Scientist: A tryptophan on one of the target's strands stands out among the charged and polar residues of this site. The target is a DUF4440 domain-containing protein from Rhodospirillales, and the binder is a helical miniprotein of 93 residues.

Target sequence: MNERLADLAIRECVGLHEFFLAWLRPHNGTKLDPARFDRAFDPGFRLVGPDGGVRDRAAIVGWLHDLKEGRGADFRMEVSDFRAVWQEGDAILLEYVETQYLQGKTTQRQSTALLKRASDAPAGMVWVHLQETWLQAAE

Starting binder: NAANKIARLKRVIRAVERGKANMQTFQNAESVLYDIAIDAKDPARKEKVKRMAARALALLSKVVDGKASEAERQELLSILRENIRIVEEMARE

Predicted starting complex, target first:
Amino acid sequence: MNERLADLAIRECVGLHEFFLAWLRPHNGTKLDPARFDRAFDPGFRLVGPDGGVRDRAAIVGWLHDLKEGRGADFRMEVSDFRAVWQEGDAILLEYVETQYLQGKTTQRQSTALLKRASDAPAGMVWVHLQETWLQAAE
Amino acid sequence: NAANKIARLKRVIRAVERGKANMQTFQNAESVLYDIAIDAKDPARKEKVKRMAARALALLSKVVDGKASEAERQELLSILRENIRIVEEMARE
């Protein structure tokens, strides 16, 4: 089946964040393979966080390993409001909102991600760049 | 880079000093403290920074919830300022 690049990118985004949710919460004996996130990032991957911090692939992967089961069982993470804003060839720029519930607080960030097709990636897409911005709490 | 980490640490410190620390402050602190730990190549320094990060985040959680004593608030600020010094030391190496 031929699948649109936007559908693949959204599936990768959802799938990776579902894996992060499971990875960061208690595993309770379930075996989770970190290759899912170890293999999700292009060698040149950079993340610009909502506080202005920049992390490369090694920093992100190291951080995720350090935070294994590092959130409580009440931790929640969801992605939504997807918009494919540009694509050319095998590359796509995807916007979405990430919502987290952590320690009784809800936070949201607007994210813009550059992803590209990669046949050896877990979901056929790798992350090339991610920019995040805190959304103001409107409440 | 070192300047970016220092600026991020200073923003956390200011939020705590002003009584404005919130969950975004906590997530930003977690982010920068783990970036420092990852960049620390010396095993003894890396372990020290990881212990400091764990203590700082426990204290900051209490600050965000309004449950920290003044002594706990000052301990948090001391740890954050020590991490600034550590970033400066690593930048000179």

How do they meet?

Colleague: Every structure here, like every gain, loss or neutral effect, is a computational estimate rather than a measurement. The binder's second helix makes most of the contacts. Its Q24, Q27 and N28 surround that tryptophan, target W134, while its E30 and D35 form salt bridges with target R71 and R55. The first helix meets the target around D51, and the third reaches target Q103 and K105. Each round is compared with the template, the best design so far.

Scientist: What does Q27E do in the binder's second helix?

Colleague: It brings a large predicted gain and becomes the template. Q27 hydrogen-bonds to target Q100 and T107 and rests against W134. Glutamate gives up Q100, keeps the other contacts and adds a salt bridge to target R109. Since the shape hardly changes, the new charge pairing is the likely cause. Binder Y34 also picks up hydrogen bonds to the target backbone at G62 and W63.

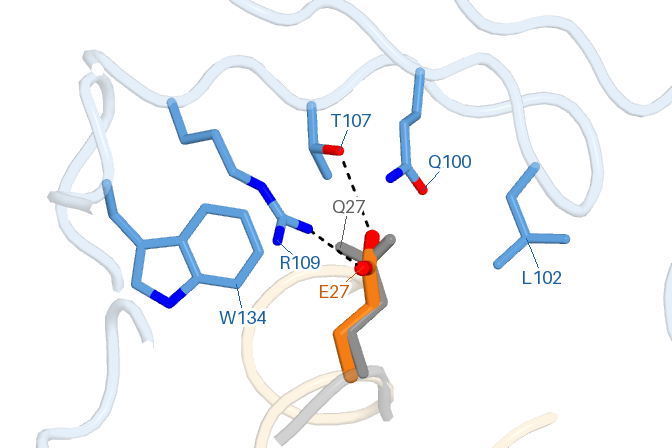
Q27E beside target T107, R109 and W134, with the old side chain gray, the new one orange and target residues blue. Here and below, any dashes link polar atoms that lie close in one sampled model; the description keeps to bonds found in a majority of the models.

Scientist: And next door, N28F?

Colleague: The predicted effect is strongly negative. N28 lies against target D51 and W134 and hydrogen-bonds to the tryptophan. Phenylalanine cannot make that bond and may be too bulky for the space, though that is inference, since the variant has no reliable placement on the target.

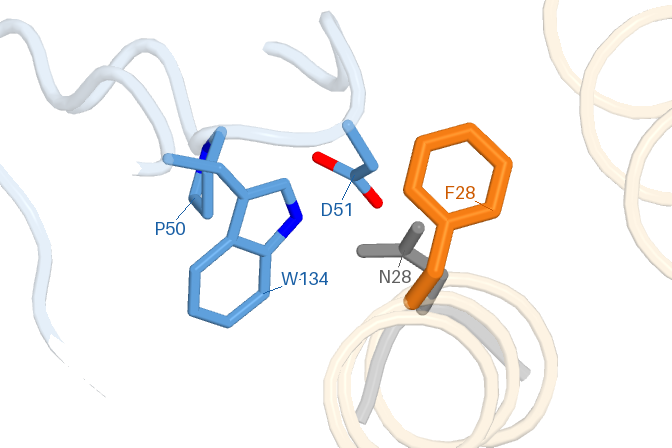
N28F with target P50, D51 and W134.

Scientist: What about E27K?

Colleague: It is predicted to be severely damaging, leaving no trustworthy model of the complex. Lysine would put a positive charge where glutamate pairs with target R109, plausibly turning attraction into repulsion.

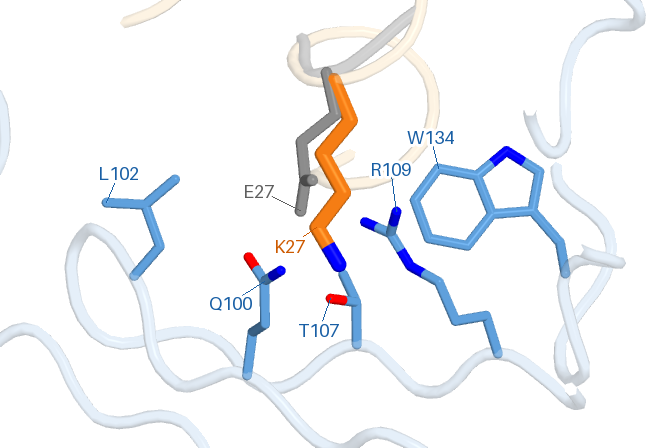
E27K laid onto the earlier design's pose, with target T107, R109 and W134.

Scientist: How does R8Y+E27L+S61D fare, with a substitution in each helix?

Colleague: The modelled interaction gets much weaker. L27 still touches target W134 but cannot bond to T107 or R109. Y8 trades arginine's salt bridge with target D51 for a hydrogen bond to the G52 backbone, and D61 loses serine's bond to target Q103. Losing the acid at 27 fits the earlier rounds, but any of the three could contribute.

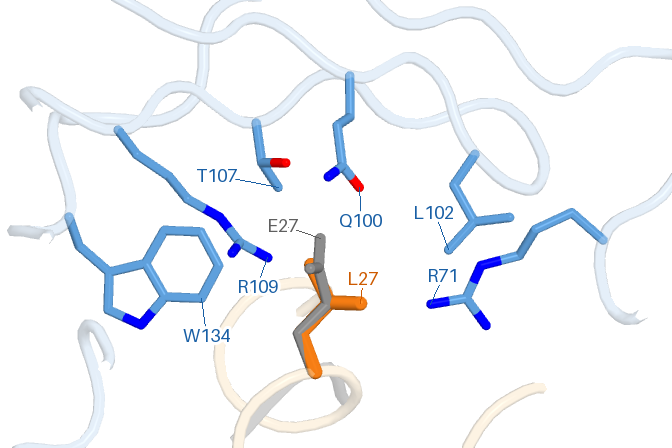
E27L with target L102, T107, R109 and W134.

Scientist: And Q24R+S31Y+D35E, all along the second helix?

Colleague: That is a predicted loss. R24 extends beyond target W134 to T107, A137 and A138. Y31 replaces serine's hydrogen bond to target R55 with one to R109 and leans on P50, R55 and W63, while E35 preserves the R55 salt bridge. Binder N28 loses its packing against W134, but the contacts offer no clear explanation. Touching more of the target does not guarantee improvement.

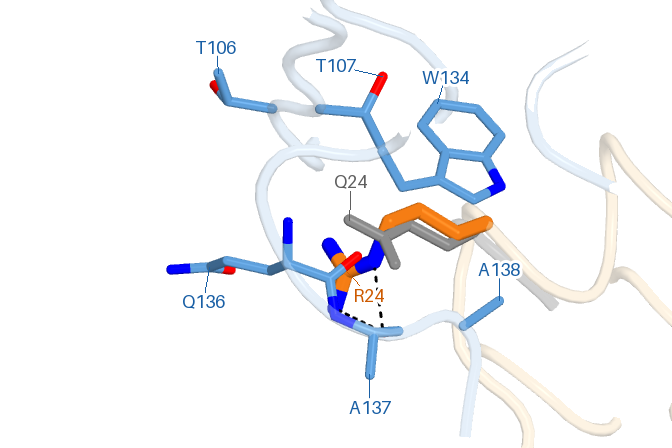
Q24R with target T107, W134, Q136, A137 and A138.

Scientist: What happens with E30Q+S31K+S61N?

Colleague: It is computed to be highly unfavorable. Q30 touches target W63 but gives up the salt bridge to R71. K31 sets a positive side chain against target R55, where serine had a hydrogen bond, while N61 keeps the bond to Q103. The unchanged E27 also loses target T107 and R109. Removing an acid and adding a base probably suits these arginines poorly.

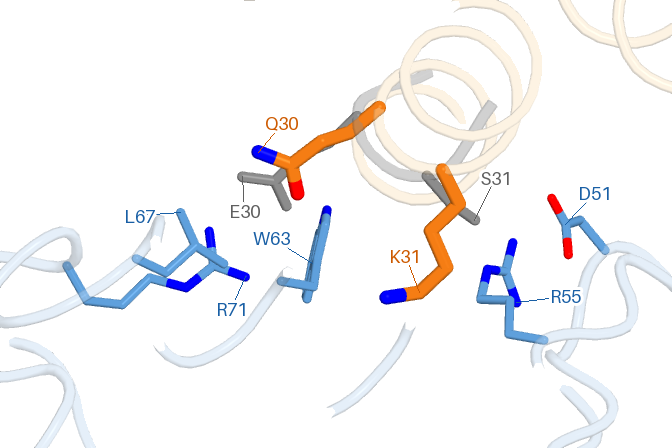
E30Q and S31K with target R55, W63 and R71.

Scientist: What of R8Y+A15P+Q24L?

Colleague: A large predicted loss, with no dependable binding arrangement to inspect. Tyrosine removes the charge that pairs with target D51, and leucine cannot repeat Q24's hydrogen bond to the target's Q136 backbone. A15 has no steady contact, but proline there could disrupt the first helix. These effects cannot be separated.

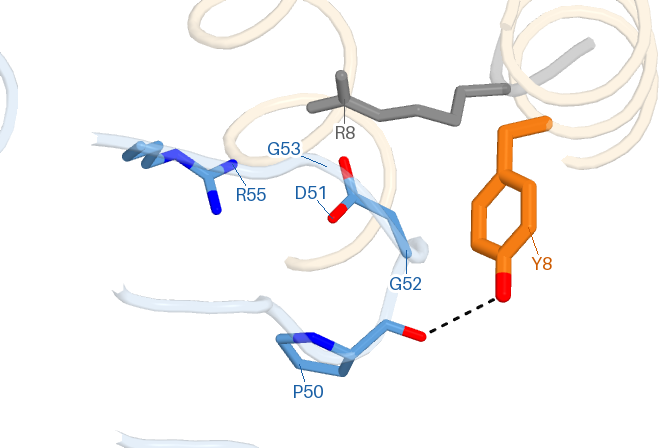
R8Y with target D51, G52, G53 and R55.

Scientist: And R11K alone, in the first helix?

Colleague: It is predicted to be tolerated, with no real change, so the template stays. R11 only grazes target D51, and lysine makes no lasting contact. The charge is conserved, and there seems to be little to lose.

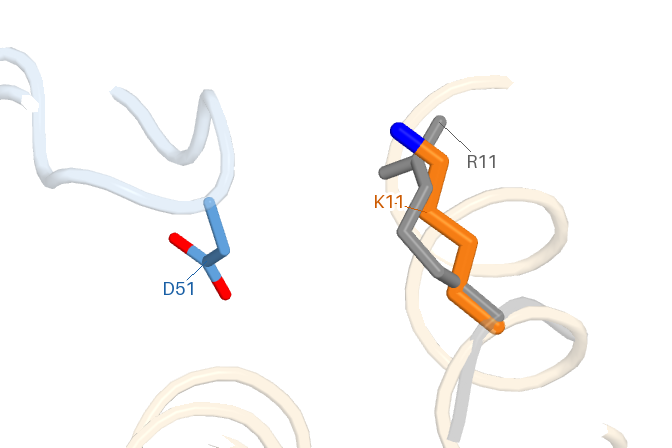
R11K with target D51.

Scientist: Where does Q24F+E30R+D35G lead?

Colleague: The modelled interaction becomes far weaker, and the binder's position is uncertain. The substitutions remove the acids that pair with target R71 and R55, along with the glutamine that bonds to the Q136 backbone. R30 might repel R71, and glycine might loosen the helix, but neither is tested alone.

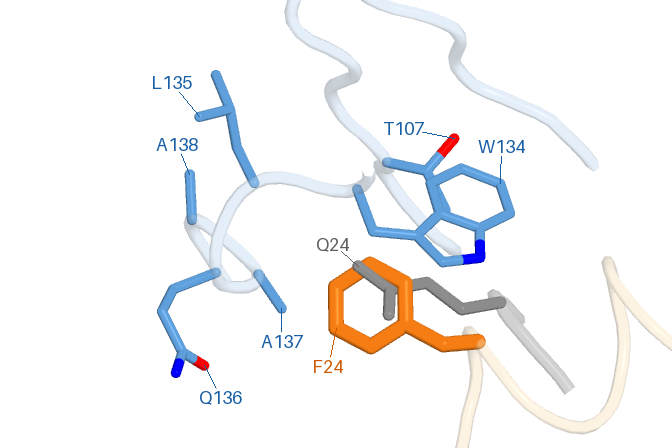
Q24F with target T107, W134 and Q136.

Scientist: How about R8Y+S31Y+V64K?

Colleague: The combination is predicted to be very damaging. New hydrogen bonds do form: Y8 to the target backbone at G52 and G53, Y31 to target R109 and E132, and K64, in the third helix, to target Q103. But the salt bridge to D51 and serine's bond to R55 go, as do the bonds from binder N4 and Y34 to the target backbone. The larger side chains may disturb the fit elsewhere.

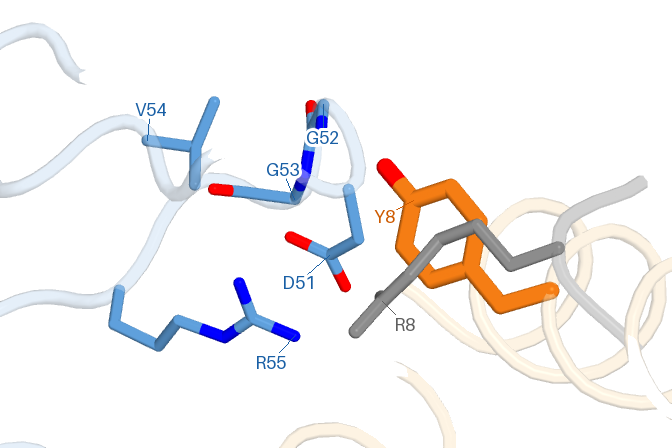
R8Y with target D51, G52, G53 and R55.

Scientist: And R8T+M23L+V32Y?

Colleague: The predicted effect is heavily negative. T8 no longer reaches target D51. Where M23 spans target L102, Q103 and K105, L23 keeps only K105. Y32 settles against D51, which valine scarcely meets. The whole binder shifts, parting its Q24 from target W134 and its E27 from T107. Shortening the side chains at 8 and 23 could be responsible, but so could the added bulk at 32.

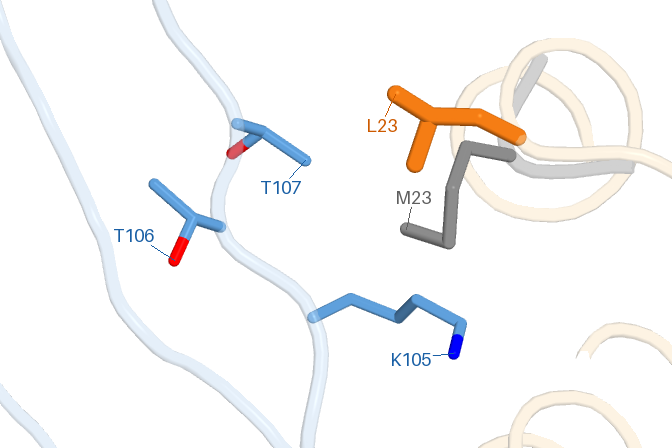
M23L with target K105, T106 and T107, the old binder laid onto the new pose.

Scientist: What does M23Q+S31A+Y34W give?

Colleague: It is computed to be about neutral, and is not carried forward. Q23 leaves target L102 but hydrogen-bonds to Q103, and A31 loses the hydroxyl that bonds to R55. W34 exchanges tyrosine's bonds to the target backbone for one to D66, and lies across A59, G62 and W63. Gains and losses may cancel, or each may be small.

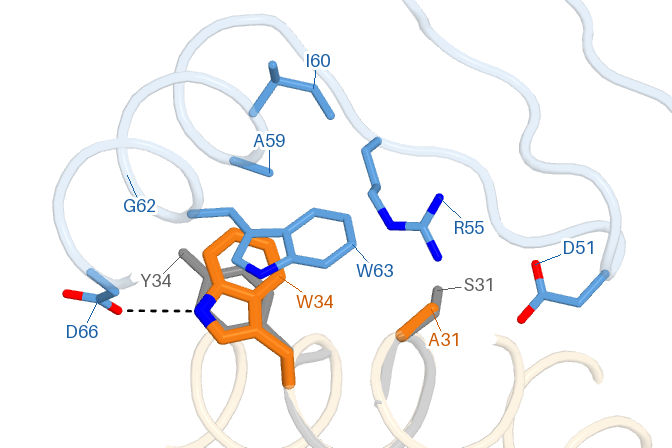
Y34W and S31A with target R55, A59, G62, W63 and D66.

Scientist: And K20R+Q24L+E30K?

Colleague: Here the modelled interaction gets weaker. R20, in a binder loop, gains a salt bridge to target E139. L24 spreads over target T107, W134, Q136 and A138 but drops glutamine's backbone hydrogen bond. K30 puts a like charge beside target R71 in place of a salt bridge. That reversal is a reasonable suspect, although binder M23 and E27 lose contacts too.

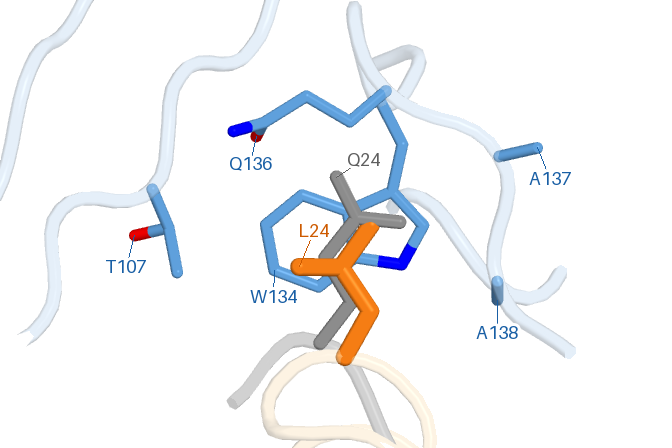
Q24L with target T107, W134, Q136 and A138.

Scientist: What about A15I+E27D+S31N?

Colleague: The set is predicted to be tolerated, leaving the template in place. Position 15 stays clear of the target, and N31 keeps a hydrogen bond to target R55. The shorter D27 loses target T107 yet retains W134 and the R109 salt bridge. That suggests the negative charge matters more at 27 than the bond to threonine.

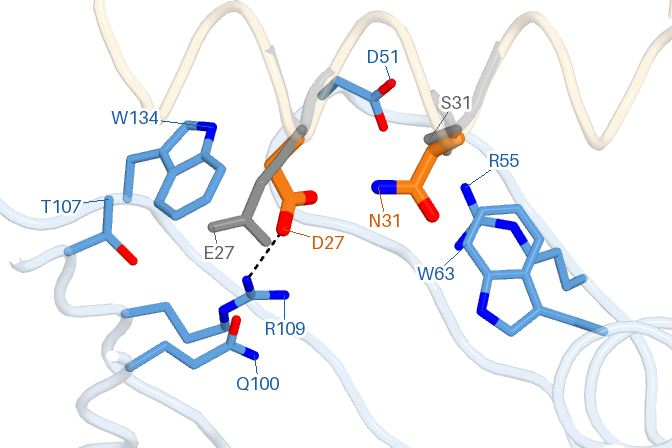
E27D and S31N with target R55, T107, R109 and W134.

Scientist: How does Y34D come out?

Colleague: As a large predicted loss, without a credible bound structure. Y34 lies against W63 and D66 on a target helix and bonds to its backbone. Aspartate removes the ring and would bring a negative charge near D66. Acids seem to suit only certain spots, and this one apparently needs aromatic bulk.

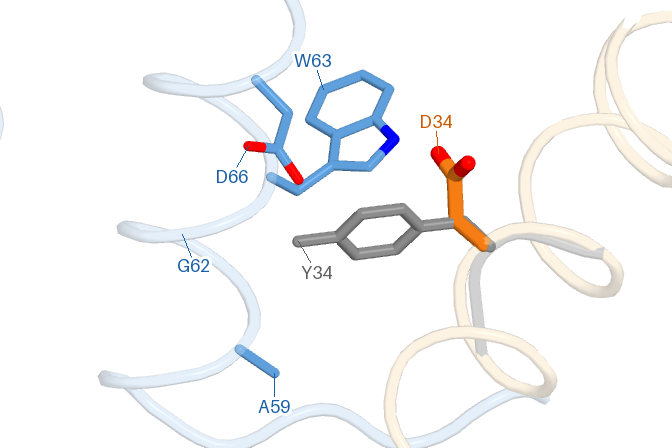
Y34D laid onto the earlier design's pose, with target A59, G62, W63 and D66.

Scientist: And K20E in the loop?

Colleague: The predicted effect is negligible, and the template stands. K20 just brushes E139 at the end of the target chain, and glutamate has no stable partner. Even a charge reversal seems to matter little at this edge.

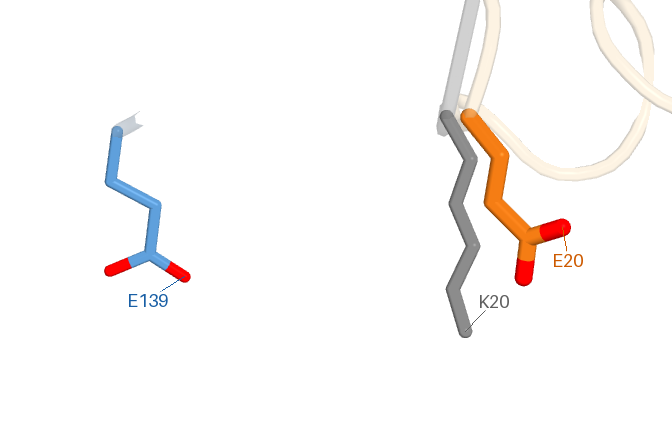
K20E with target E139.

Scientist: What does I38V do?

Colleague: The modelled interaction is essentially unchanged, so the template keeps isoleucine. Valine is shorter and loses the contact with target A59, which suggests that contact contributes little.

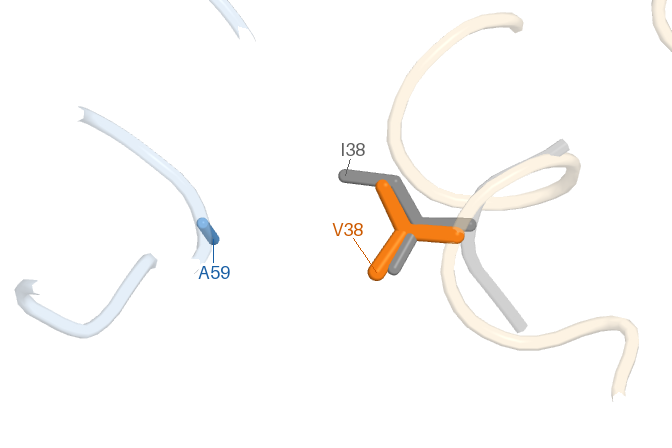
I38V with target A59.

Scientist: And F26Y+Y34W+I38Y, all in the second helix?

Colleague: Together they are predicted to be advantageous, and they become the template. F26 has no steady contact, whereas Y26 rests against target Q103 and hydrogen-bonds to it. W34 again covers target A59, G62 and W63 and bonds to D66, and Y38 meets A59 as isoleucine does. Binder E27 adds contact with target L102. Aromatic rings bearing a polar group plausibly suit these partly polar surfaces, but no single substitution can take the credit, and Y34W also appears in a neutral round.

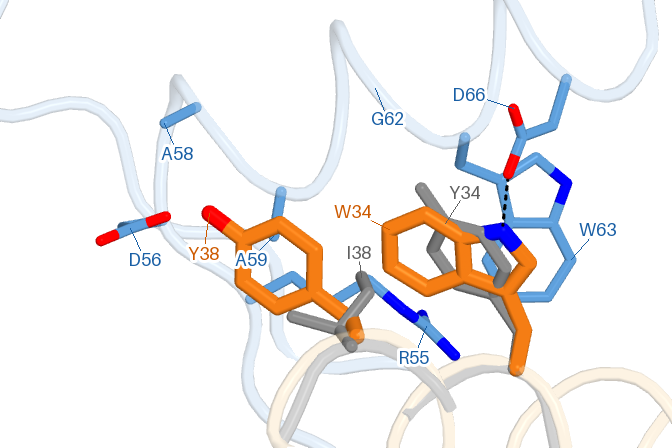
Y34W and I38Y with target A59, G62, W63 and D66.

Scientist: Which design is best overall?

Colleague: The one carrying F26Y+Q27E+Y34W+I38Y. It shows a large predicted gain over the start, and its interface is modelled with confidence, although whether it really binds is unknown.

Final binder: NAANKIARLKRVIRAVERGKANMQTYENAESVLWDIAYDAKDPARKEKVKRMAARALALLSKVVDGKASEAERQELLSILRENIRIVEEMARE

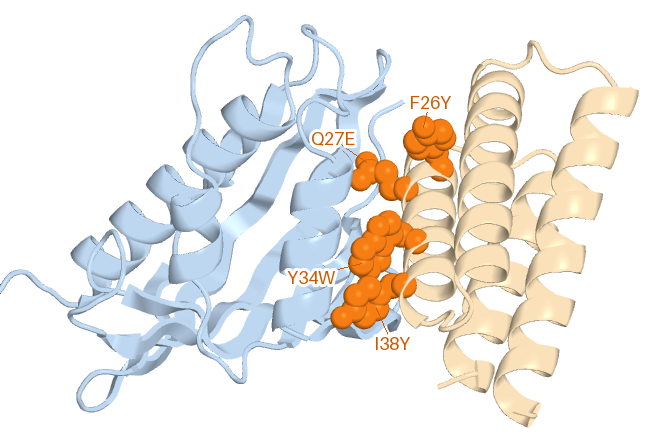
The final complex, with the target pale blue, the binder pale orange and the side chains that differ from the start as orange spheres.

Scientist: So what does this target want from a binder?

Colleague: The predictions favor a second helix that places acids opposite the target's arginines. The clearest case is binder position 27 facing R109, with glutamate or apparently aspartate. Binder E30 and D35 pair with R71 and R55, though the evidence for them comes from combined substitutions. The predictions also favor keeping the small, polar N28 beside target W134, and a large aromatic at 34 against target W63, with tryptophan there joined by tyrosines at 26 and 38 in the best design.

Less certainly, they support keeping binder R8 for target D51, Q24 for W134 and a compact side chain at 31 near R55. Positions 11 and 20 look more forgiving. The substitutions to avoid are lysine at 27, phenylalanine at 28 and aspartate at 34, and probably also positive charges at 30 or 31 and proline within the first helix.